# A nanobody on a DUF4252 domain: reading an interface edit by edit

## How the starting design sits

Our target is a DUF4252 domain-containing protein from a Saprospiraceae bacterium, and our binder is a nanobody. Every structure and every outcome here comes from a structure prediction model; nobody has measured binding in an assay.

Target sequence: MRLLIFVISIILSCSPGYSQKYLKEFISDLKNTDEYSQWKIPTKVFKKEIKLGFKKSEIESNLNKVNSGINAVYEHNTEITDMEIEKITKIMEGYKKKMIKNDSFSEKLSLTNADENISVLTLEKNDMVTKILVLYQKKSEVRVYDFSTTIRKNEFDALVWRREFKKF

Starting design: QVQLVESGGGLVQAGGSLRLSCAASGISVSFYIMAWYRQDPGKQRALVARIYYDGGTDYDDSVKGRFTISRDNAKNTVHLQMNSLKPEDTAVYYCNADRWWLGEDYWGQGTQVTVSS

In silico complex, binder last:
Amino acid sequence: MRLLIFVISIILSCSPGYSQKYLKEFISDLKNTDEYSQWKIPTKVFKKEIKLGFKKSEIESNLNKVNSGINAVYEHNTEITDMEIEKITKIMEGYKKKMIKNDSFSEKLSLTNADENISVLTLEKNDMVTKILVLYQKKSEVRVYDFSTTIRKNEFDALVWRREFKKF
Amino acid sequence: QVQLVESGGGLVQAGGSLRLSCAASGISVSFYIMAWYRQDPGKQRALVARIYYDGGTDYDDSVKGRFTISRDNAKNTVHLQMNSLKPEDTAVYYCNADRWWLGEDYWGQGTQVTVSS
Repeated sequence: MRLLIFVISIILSCSPGYSQKYLKEFISDLKNTDEYSQWKIPTKVFKKEIKLGFKKSEIESNLNKVNSGINAVYEHNTEITDMEIEKITKIMEGYKKKMIKNDSFSEKLSLTNADENISVLTLEKNDMVTKILVLYQKKSEVRVYDFSTTIRKNEFDALVWRREFKKF
Repeated sequence: QVQLVESGGGLVQAGGSLRLSCAASGISVSFYIMAWYRQDPGKQRALVARIYYDGGTDYDDSVKGRFTISRDNAKNTVHLQMNSLKPEDTAVYYCNADRWWLGEDYWGQGTQVTVSS
């Protein structure tokens, strides 16, 4: 009786990480950079956005499920060249492609100019967005923002693109 | 070091037009949700118009068909074309740049729009 219960508990706890292999590898590489820091994103950032377009009660309950943000700098050199920045960009794009292909991330937004690259990726399960991942680069600085959520897909559009009124 | 500078406000008669401009420095407007807000005396700021990353827009019902928000990425500016102005449009108008997932929310100083009867 107790052995069967113990075996069930072990089996249920054994599969935590295989769905996010390349995200974990990317974070591990960031931890080996010259400057690495990790901080928690304040939930008040999300609450401010609700005031701008939606009934607060419809999406408010998911704002407190913010995980940590990660801030890392690949290189800390005032003499950084365009070629060195391009190497960092290629590293980030390589991990992004692997996350999409192998970790089941979907790319929802990609913005690029001379100074900044932003990618917004999601994990989705059924009609729910369960993770929002923001990959940010400015020159040699790389940031990863990791939000665990229980937001419906239509509410996600409202939070990120503010296109509430036509999609609901 | 981020600055949003509004211009183009002023006094105009009802039925007239104004074009508000917002010049940004320290950010690229293409990376932000850009908006115009208005503030009446003693009230909170209220959304007037918003432009998204893909160029999509939305408007408060009271200004639909009369106001147009636009973005010029090359000049790093955002505009509000205000046509068929009414006395009720009198307010201070603010430019806003927002990127909430990075915790960024910038405001200009405001420009006064006054519409006389």

Residues are numbered straight along each chain, not by an antibody scheme.

The target offers a greasy surface built from strands and helices, with charged residues around it. In the predicted starting complex, the binder's Phe31, in the first loop, lies against target residues Leu111, Thr112, Asn113, Glu116 and Ile118. From the second loop, Tyr53 covers Leu109, Leu111 and Trp161, while Asp54 pairs with Arg163. The third loop brings Trp100, Trp101 and Leu102 onto the greasy surface, and its Asp98 and Arg99 form salt bridges with the target's Arg162 and Glu116. This is our first working design.

## Three loops around Arg162 and Lys48

The first candidate carries Tyr52Phe + Gly56Asp + Trp100Phe. Tyr52 rests on the target's Trp161 and Arg162 and hydrogen-bonds to the backbone of Arg162. Gly56 only grazes Arg163. Trp100 covers Phe46, Glu49, Leu159 and Val160, with a hydrogen bond to the backbone of Leu159. With these three edits, the binder is predicted to lose affinity relative to the working design, which stays as it was. The model gives no reliable placement for the new side chains. Two of the edits remove polar groups that made hydrogen bonds, a plausible cost, but the trio can't be separated.

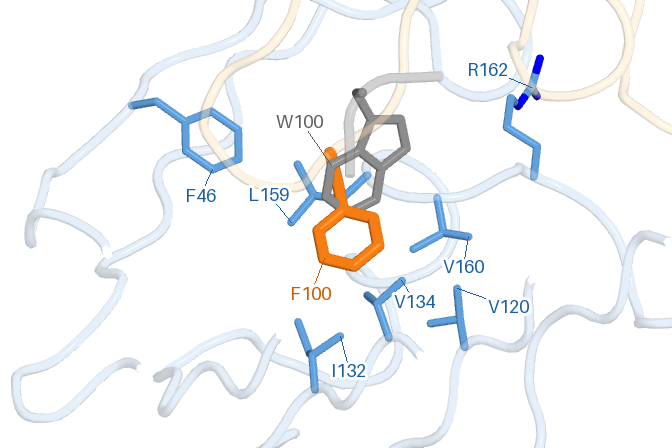
Trp100Phe near target residues Phe46, Leu159, Val160 and Arg162, with the old side chain in gray, the new one in orange and the target's residues in blue. Throughout, dashed lines are the polar contacts of just the one model drawn; some don't hold up in repeat predictions, and the text doesn't count them.

Next comes Ser28Gln + Ile33Glu + Asp98Lys. Ser28 lightly meets Asn113, Ile33 rests on Arg162, and Asp98 forms a salt bridge with that same arginine, although Glu49 sits close by with a like charge. Checked in silico, this looks like a severe binder downgrade, and we don't carry it forward. Again the new contacts can't be read with confidence. Lys98 would put positive charge where Asp98 had met Arg162, so repulsion may contribute, but nothing here isolates it.

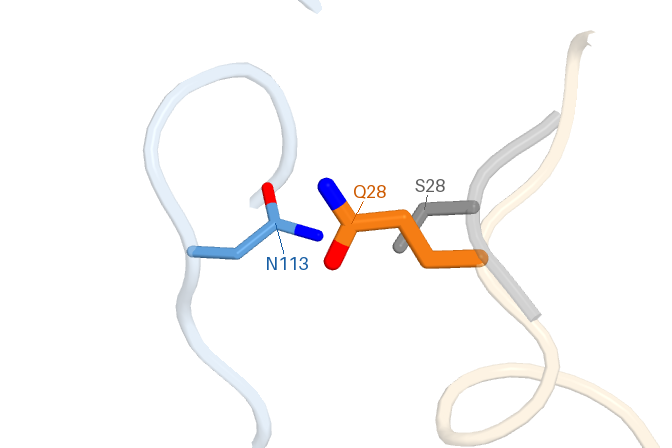
Ser28Gln beside target residue Asn113.

Now a single edit, Tyr52Asn, at the position that touches Trp161 and Arg162. The predicted verdict is improved binding, so this becomes the working design. Asn52 keeps Trp161 but gives up its contacts with Arg162. Elsewhere, Arg50 now hydrogen-bonds to the backbone of Arg162, and Asp98 adds a salt bridge with Lys48. Perhaps the smaller side chain leaves its neighbors more room around Arg162.

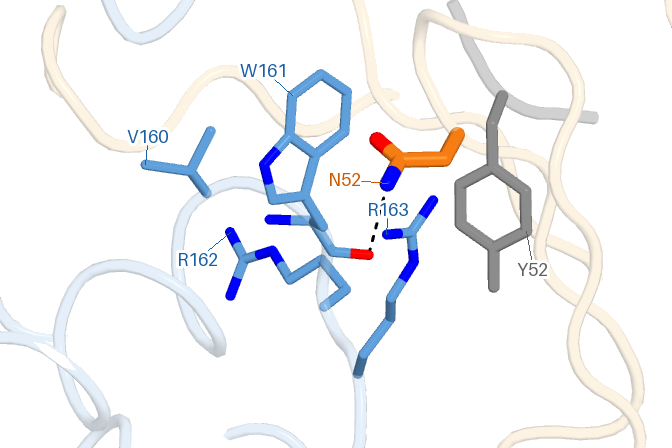
Tyr52Asn near target residues Val160, Trp161, Arg162 and Arg163.

Stay near Lys48 for Asp105Asn. In the working design, Asp105 has only a glancing contact with that lysine. Per the run, the edit appears to compromise predicted binding, and the working design is unchanged. Asn105 makes no lasting contact, and Asp98 loses its salt bridge with Lys48. Taking a negative charge away from a basic neighbor may be part of the cost, though the original contact was slim.

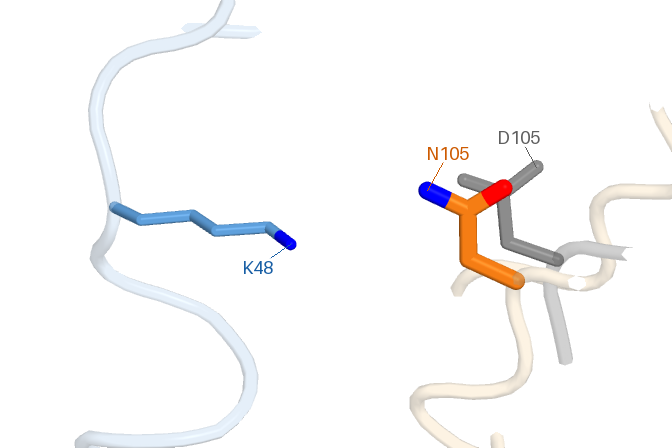
Asp105Asn near target residue Lys48.

The next candidate combines Asn52Phe + Asp98Glu + Trp100Phe. Asn52 touches Trp161; Asp98 bridges Lys48 and Arg162; Trp100 now lies on Ile70, Leu159 and Arg162. Together the changes seem to hurt modelled binding, so we set them aside. Phe52 moves onto Arg162, Glu98 merely brushes Ile50, and Phe100 keeps only Leu159. Ile33 and Arg50 also lose their contacts with Arg162. The lost salt bridges offer a likely reason, but the three edits share the result.

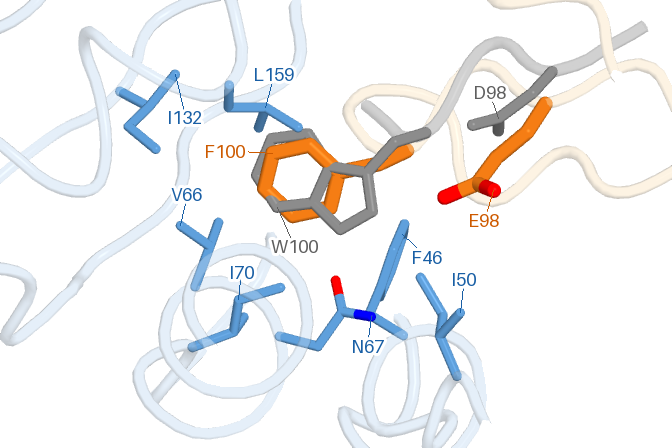
Trp100Phe and Asp98Glu near target residues Phe46, Ile50, Ile70 and Leu159.

## The strand face and the neighboring helices

Phe31Tyr takes us to the first loop, where Phe31 nestles among Leu111, Thr112, Asn113, Glu116 and Ile118. After this edit, the binder is expected to show a large loss in affinity, and the working design holds. It is a striking result for one added hydroxyl. The model can't place Tyr31 reliably, so contacts don't explain it; the extra polar group may simply fit poorly against this partly greasy patch.

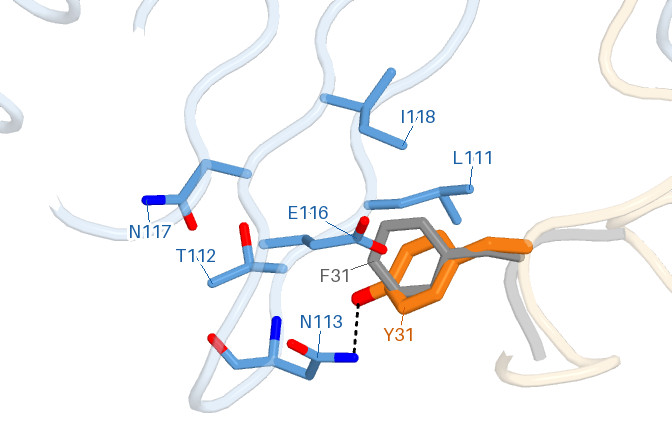
Phe31Tyr among target residues Leu111, Thr112, Asn113, Glu116 and Ile118.

Back in the third loop, Trp100Val replaces the tryptophan that covers Ile70, Leu159 and Arg162. Checked in silico, it looks like a binder downgrade, and it goes no further. Val100 retains Leu159 alone. Gln44 picks up a contact with Lys51, which evidently doesn't compensate in the prediction. The simplest inference is lost size: valine covers far less surface than tryptophan.

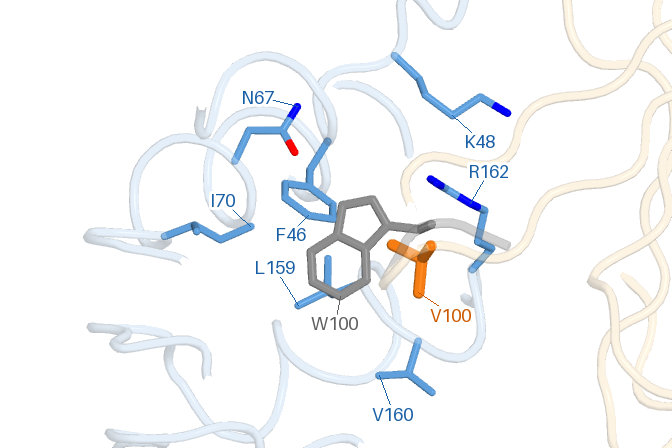
Trp100Val near target residues Phe46, Ile70, Leu159 and Arg162.

Then we have Phe31Trp + Ile33Leu + Arg50Lys. Phe31 holds the patch just described, Ile33 sits on Arg162, and Arg50 both touches Arg162 and hydrogen-bonds to its backbone. The predicted verdict is strongly reduced binding, leaving the working design in place. No trustworthy arrangement emerges for the new side chains. Trp31 may be too bulky for the space that Phe31 fills, but the other two edits could be at fault as well.

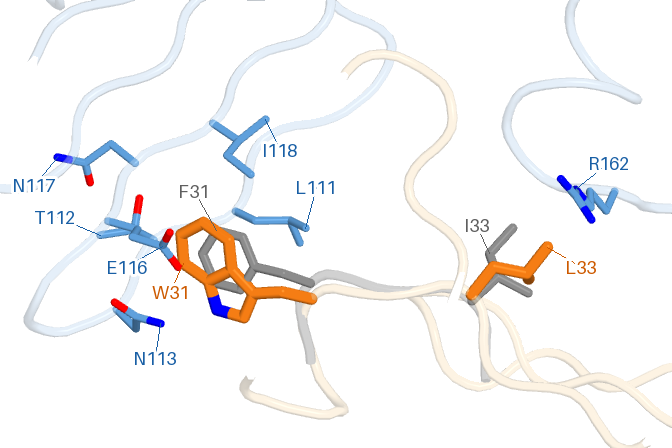
Phe31Trp and Ile33Leu near target residues Leu111, Asn113, Glu116, Ile118 and Arg162.

Position 52 returns with Asn52Glu, replacing the asparagine that rests on Trp161. Per the run, this appears to compromise predicted binding badly, and Asn52 stays. Yet Glu52 does gain a salt bridge with Arg162! Meanwhile Asp98 loses its own bridge to that arginine, Arg50 loses its backbone hydrogen bond there, and Leu102 drops Tyr136. A likely reading is that two acids compete for one arginine, so the new bridge replaces an old one.

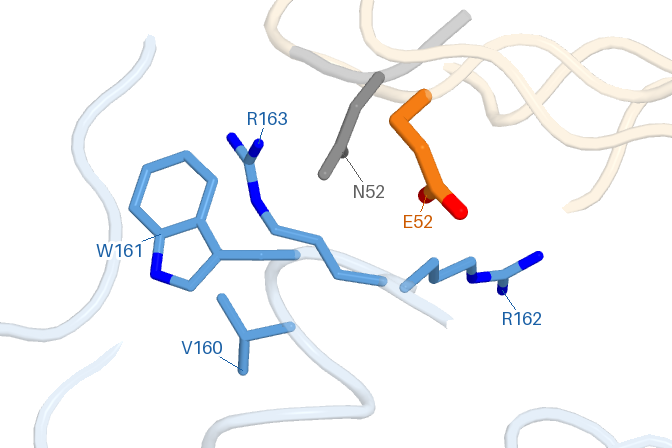
Asn52Glu near target residues Val160, Trp161, Arg162 and Arg163.

Consider Trp101Phe, deep in the greasy surface, where Trp101 meets Leu109, Val120, Val134 and Phe147. The change seems to help in the model, and it joins the working design. Phe101 keeps Leu109, Val120 and Val134, swaps Phe147 for Ile118, and Trp100 gains Phe46. The smaller aromatic ring probably suits this crowded pocket better while staying fully greasy.

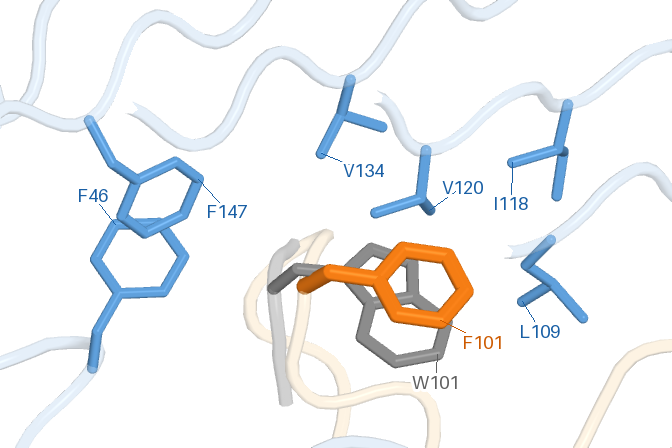
Trp101Phe among target residues Leu109, Ile118, Val120, Val134 and Phe147.

## Around Glu116, and back to the rim

Arg99Trp replaces a residue that bridges Glu116 and lies on Ile118, with Arg143 close by as a like charge. After the edit, the binder is predicted to show a large loss in affinity, and Arg99 remains. Trp99 has no dependable placement. A bulky, mostly greasy ring is a poor stand-in for a long, flexible, polar side chain, which may be the trouble.

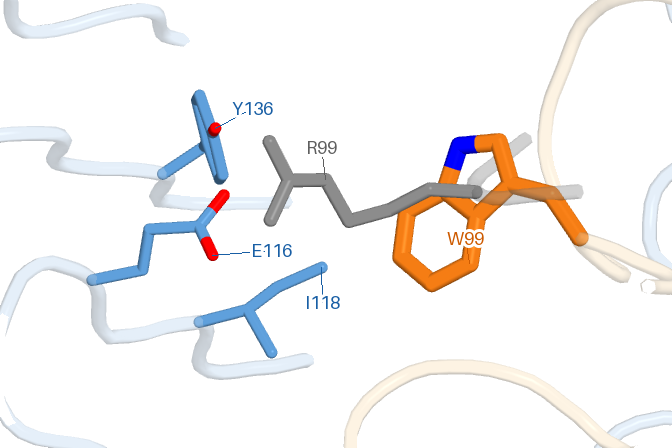
Arg99Trp near target residues Glu116, Ile118 and Tyr136.

The same arginine, with the same contacts, becomes glycine in Arg99Gly. Checked in silico, this too looks like a major binder downgrade, so the working design stands. Gly99 just grazes Lys48, and Phe101 loses Ile118. With no side chain, glycine can neither reach Glu116 nor cover Ile118, and its flexibility may loosen the loop.

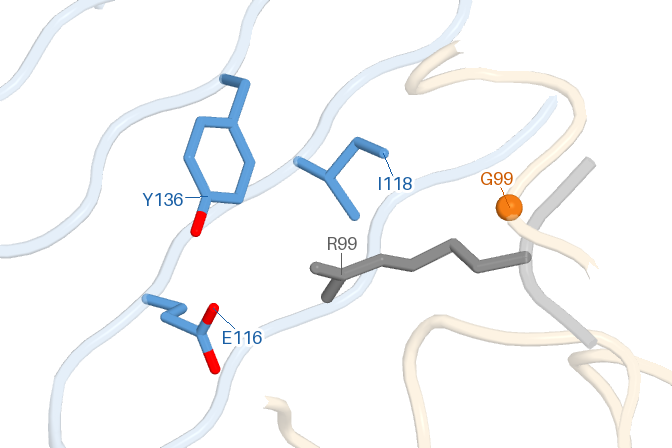
Arg99Gly near target residues Glu116, Ile118 and Tyr136.

Arg50Tyr changes the residue that lies on Arg162 and hydrogen-bonds to its backbone. The predicted verdict is essentially unchanged binding, and we keep Arg50. Tyr50 preserves both contacts, which fits the result: the positive charge seems dispensable here.

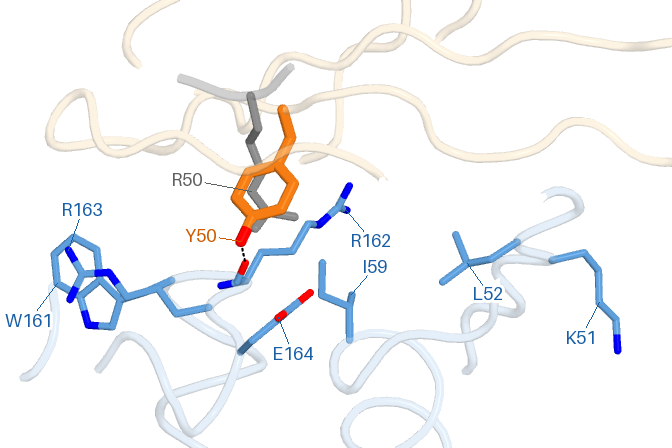
Arg50Tyr near target residues Leu52, Trp161, Arg162 and Arg163.

Phe31Val trims the first-loop ring that touches Leu111, Thr112, Asn113, Glu116 and Ile118. Per the run, it appears to compromise predicted binding, so Phe31 stays. Val31 keeps only Leu111 and Asn113, and the whole binder shifts. Leu47, Asp58 and Asp60 reach Phe165, while Asn52 loses Trp161 and Trp100 loses Phe147. Valine is probably too small to fill the patch.

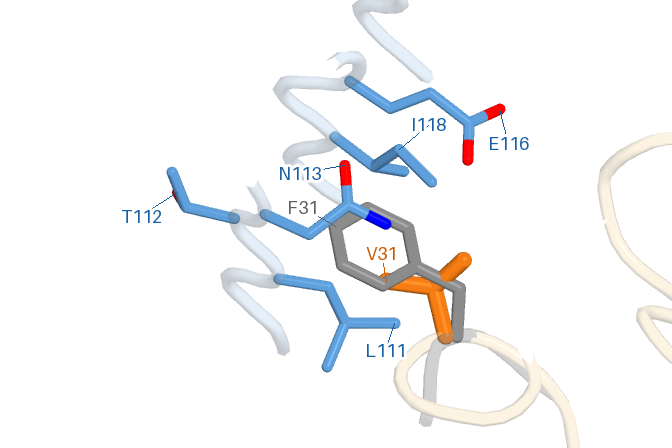
Phe31Val near target residues Leu111, Thr112, Asn113, Glu116 and Ile118.

Now Arg50Leu + Arg99Gln + Asp105Trp. Arg50 holds Arg162, Arg99 bridges Glu116 and covers Ile118, and Asp105 barely meets Lys48. Together these changes seem to help predicted binding, and they enter the working design. The pose shifts. Leu50 still rests on Arg162, Gln99 lightly meets Leu111 and Ile118, and Trp105 finds no stable partner. Phe31 gains Asn117; Phe101 gains Ile132 and Phe156 but loses Ile118. Removing two arginines that sat near target arginines may ease repulsion, though no single edit earns the credit.

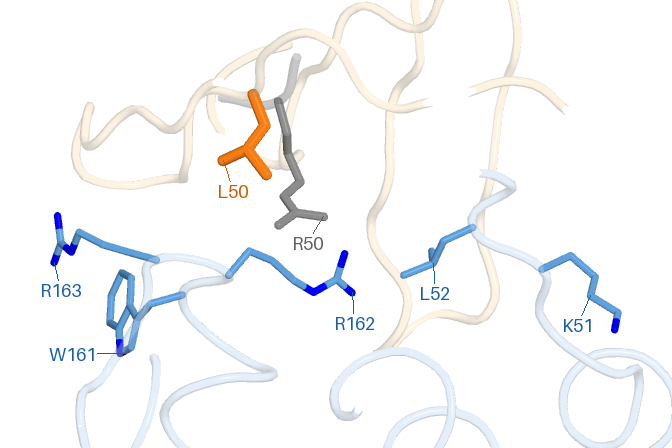
Arg50Leu near target residues Leu52, Trp161, Arg162 and Arg163.

That last candidate is the overall best, with a far stronger predicted affinity than the starting design.

Final design: QVQLVESGGGLVQAGGSLRLSCAASGISVSFYIMAWYRQDPGKQRALVALINYDGGTDYDDSVKGRFTISRDNAKNTVHLQMNSLKPEDTAVYYCNADQWFLGEWYWGQGTQVTVSS

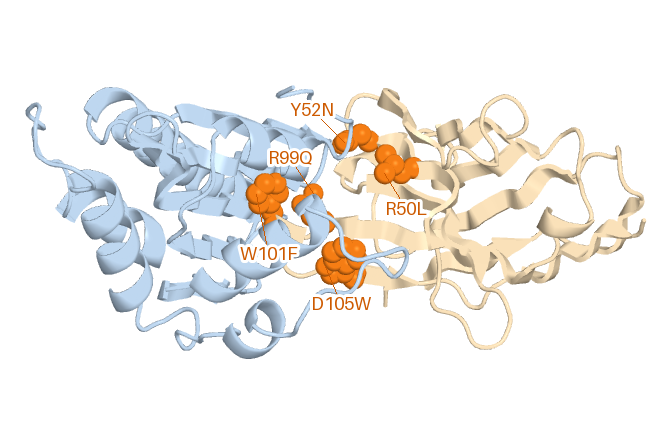
The whole final complex, with the target in pale blue, the binder in pale orange, and the side chains that differ from the start as orange spheres.

## What this target wants from a binder

The predictions favor a greasy center with well-placed charges around it. At position 31 they favor phenylalanine: tyrosine and valine each fare worse alone, and tryptophan fails in company. At 101, phenylalanine beats tryptophan, reaching Leu109, Val120, Ile132, Val134, Phe156 and Val160. Position 100 seems to want tryptophan's breadth; valine is worse alone, and phenylalanine appears only in losing combinations.

Around the rim, Asp98 pairs with Arg162, Asp54 with Arg163, and Glu104 with Arg143. Lysine and glutamate at 98 both sit in losing groups, so aspartate is the safer choice, though not a proven need. At 52, small, neutral asparagine is favored, and a competing glutamate is best avoided.

Position 50 tolerates tyrosine, and leucine works within the final trio. Position 99 disfavors tryptophan and glycine, yet accepts glutamine in that trio, so the Glu116 bridge isn't indispensable. Position 105 remains uncertain: asparagine loses alone, while tryptophan arrives with two other edits and touches nothing steadily. The broad advice is to fit the greasy patches closely, and to spend charge where it meets an unclaimed opposite.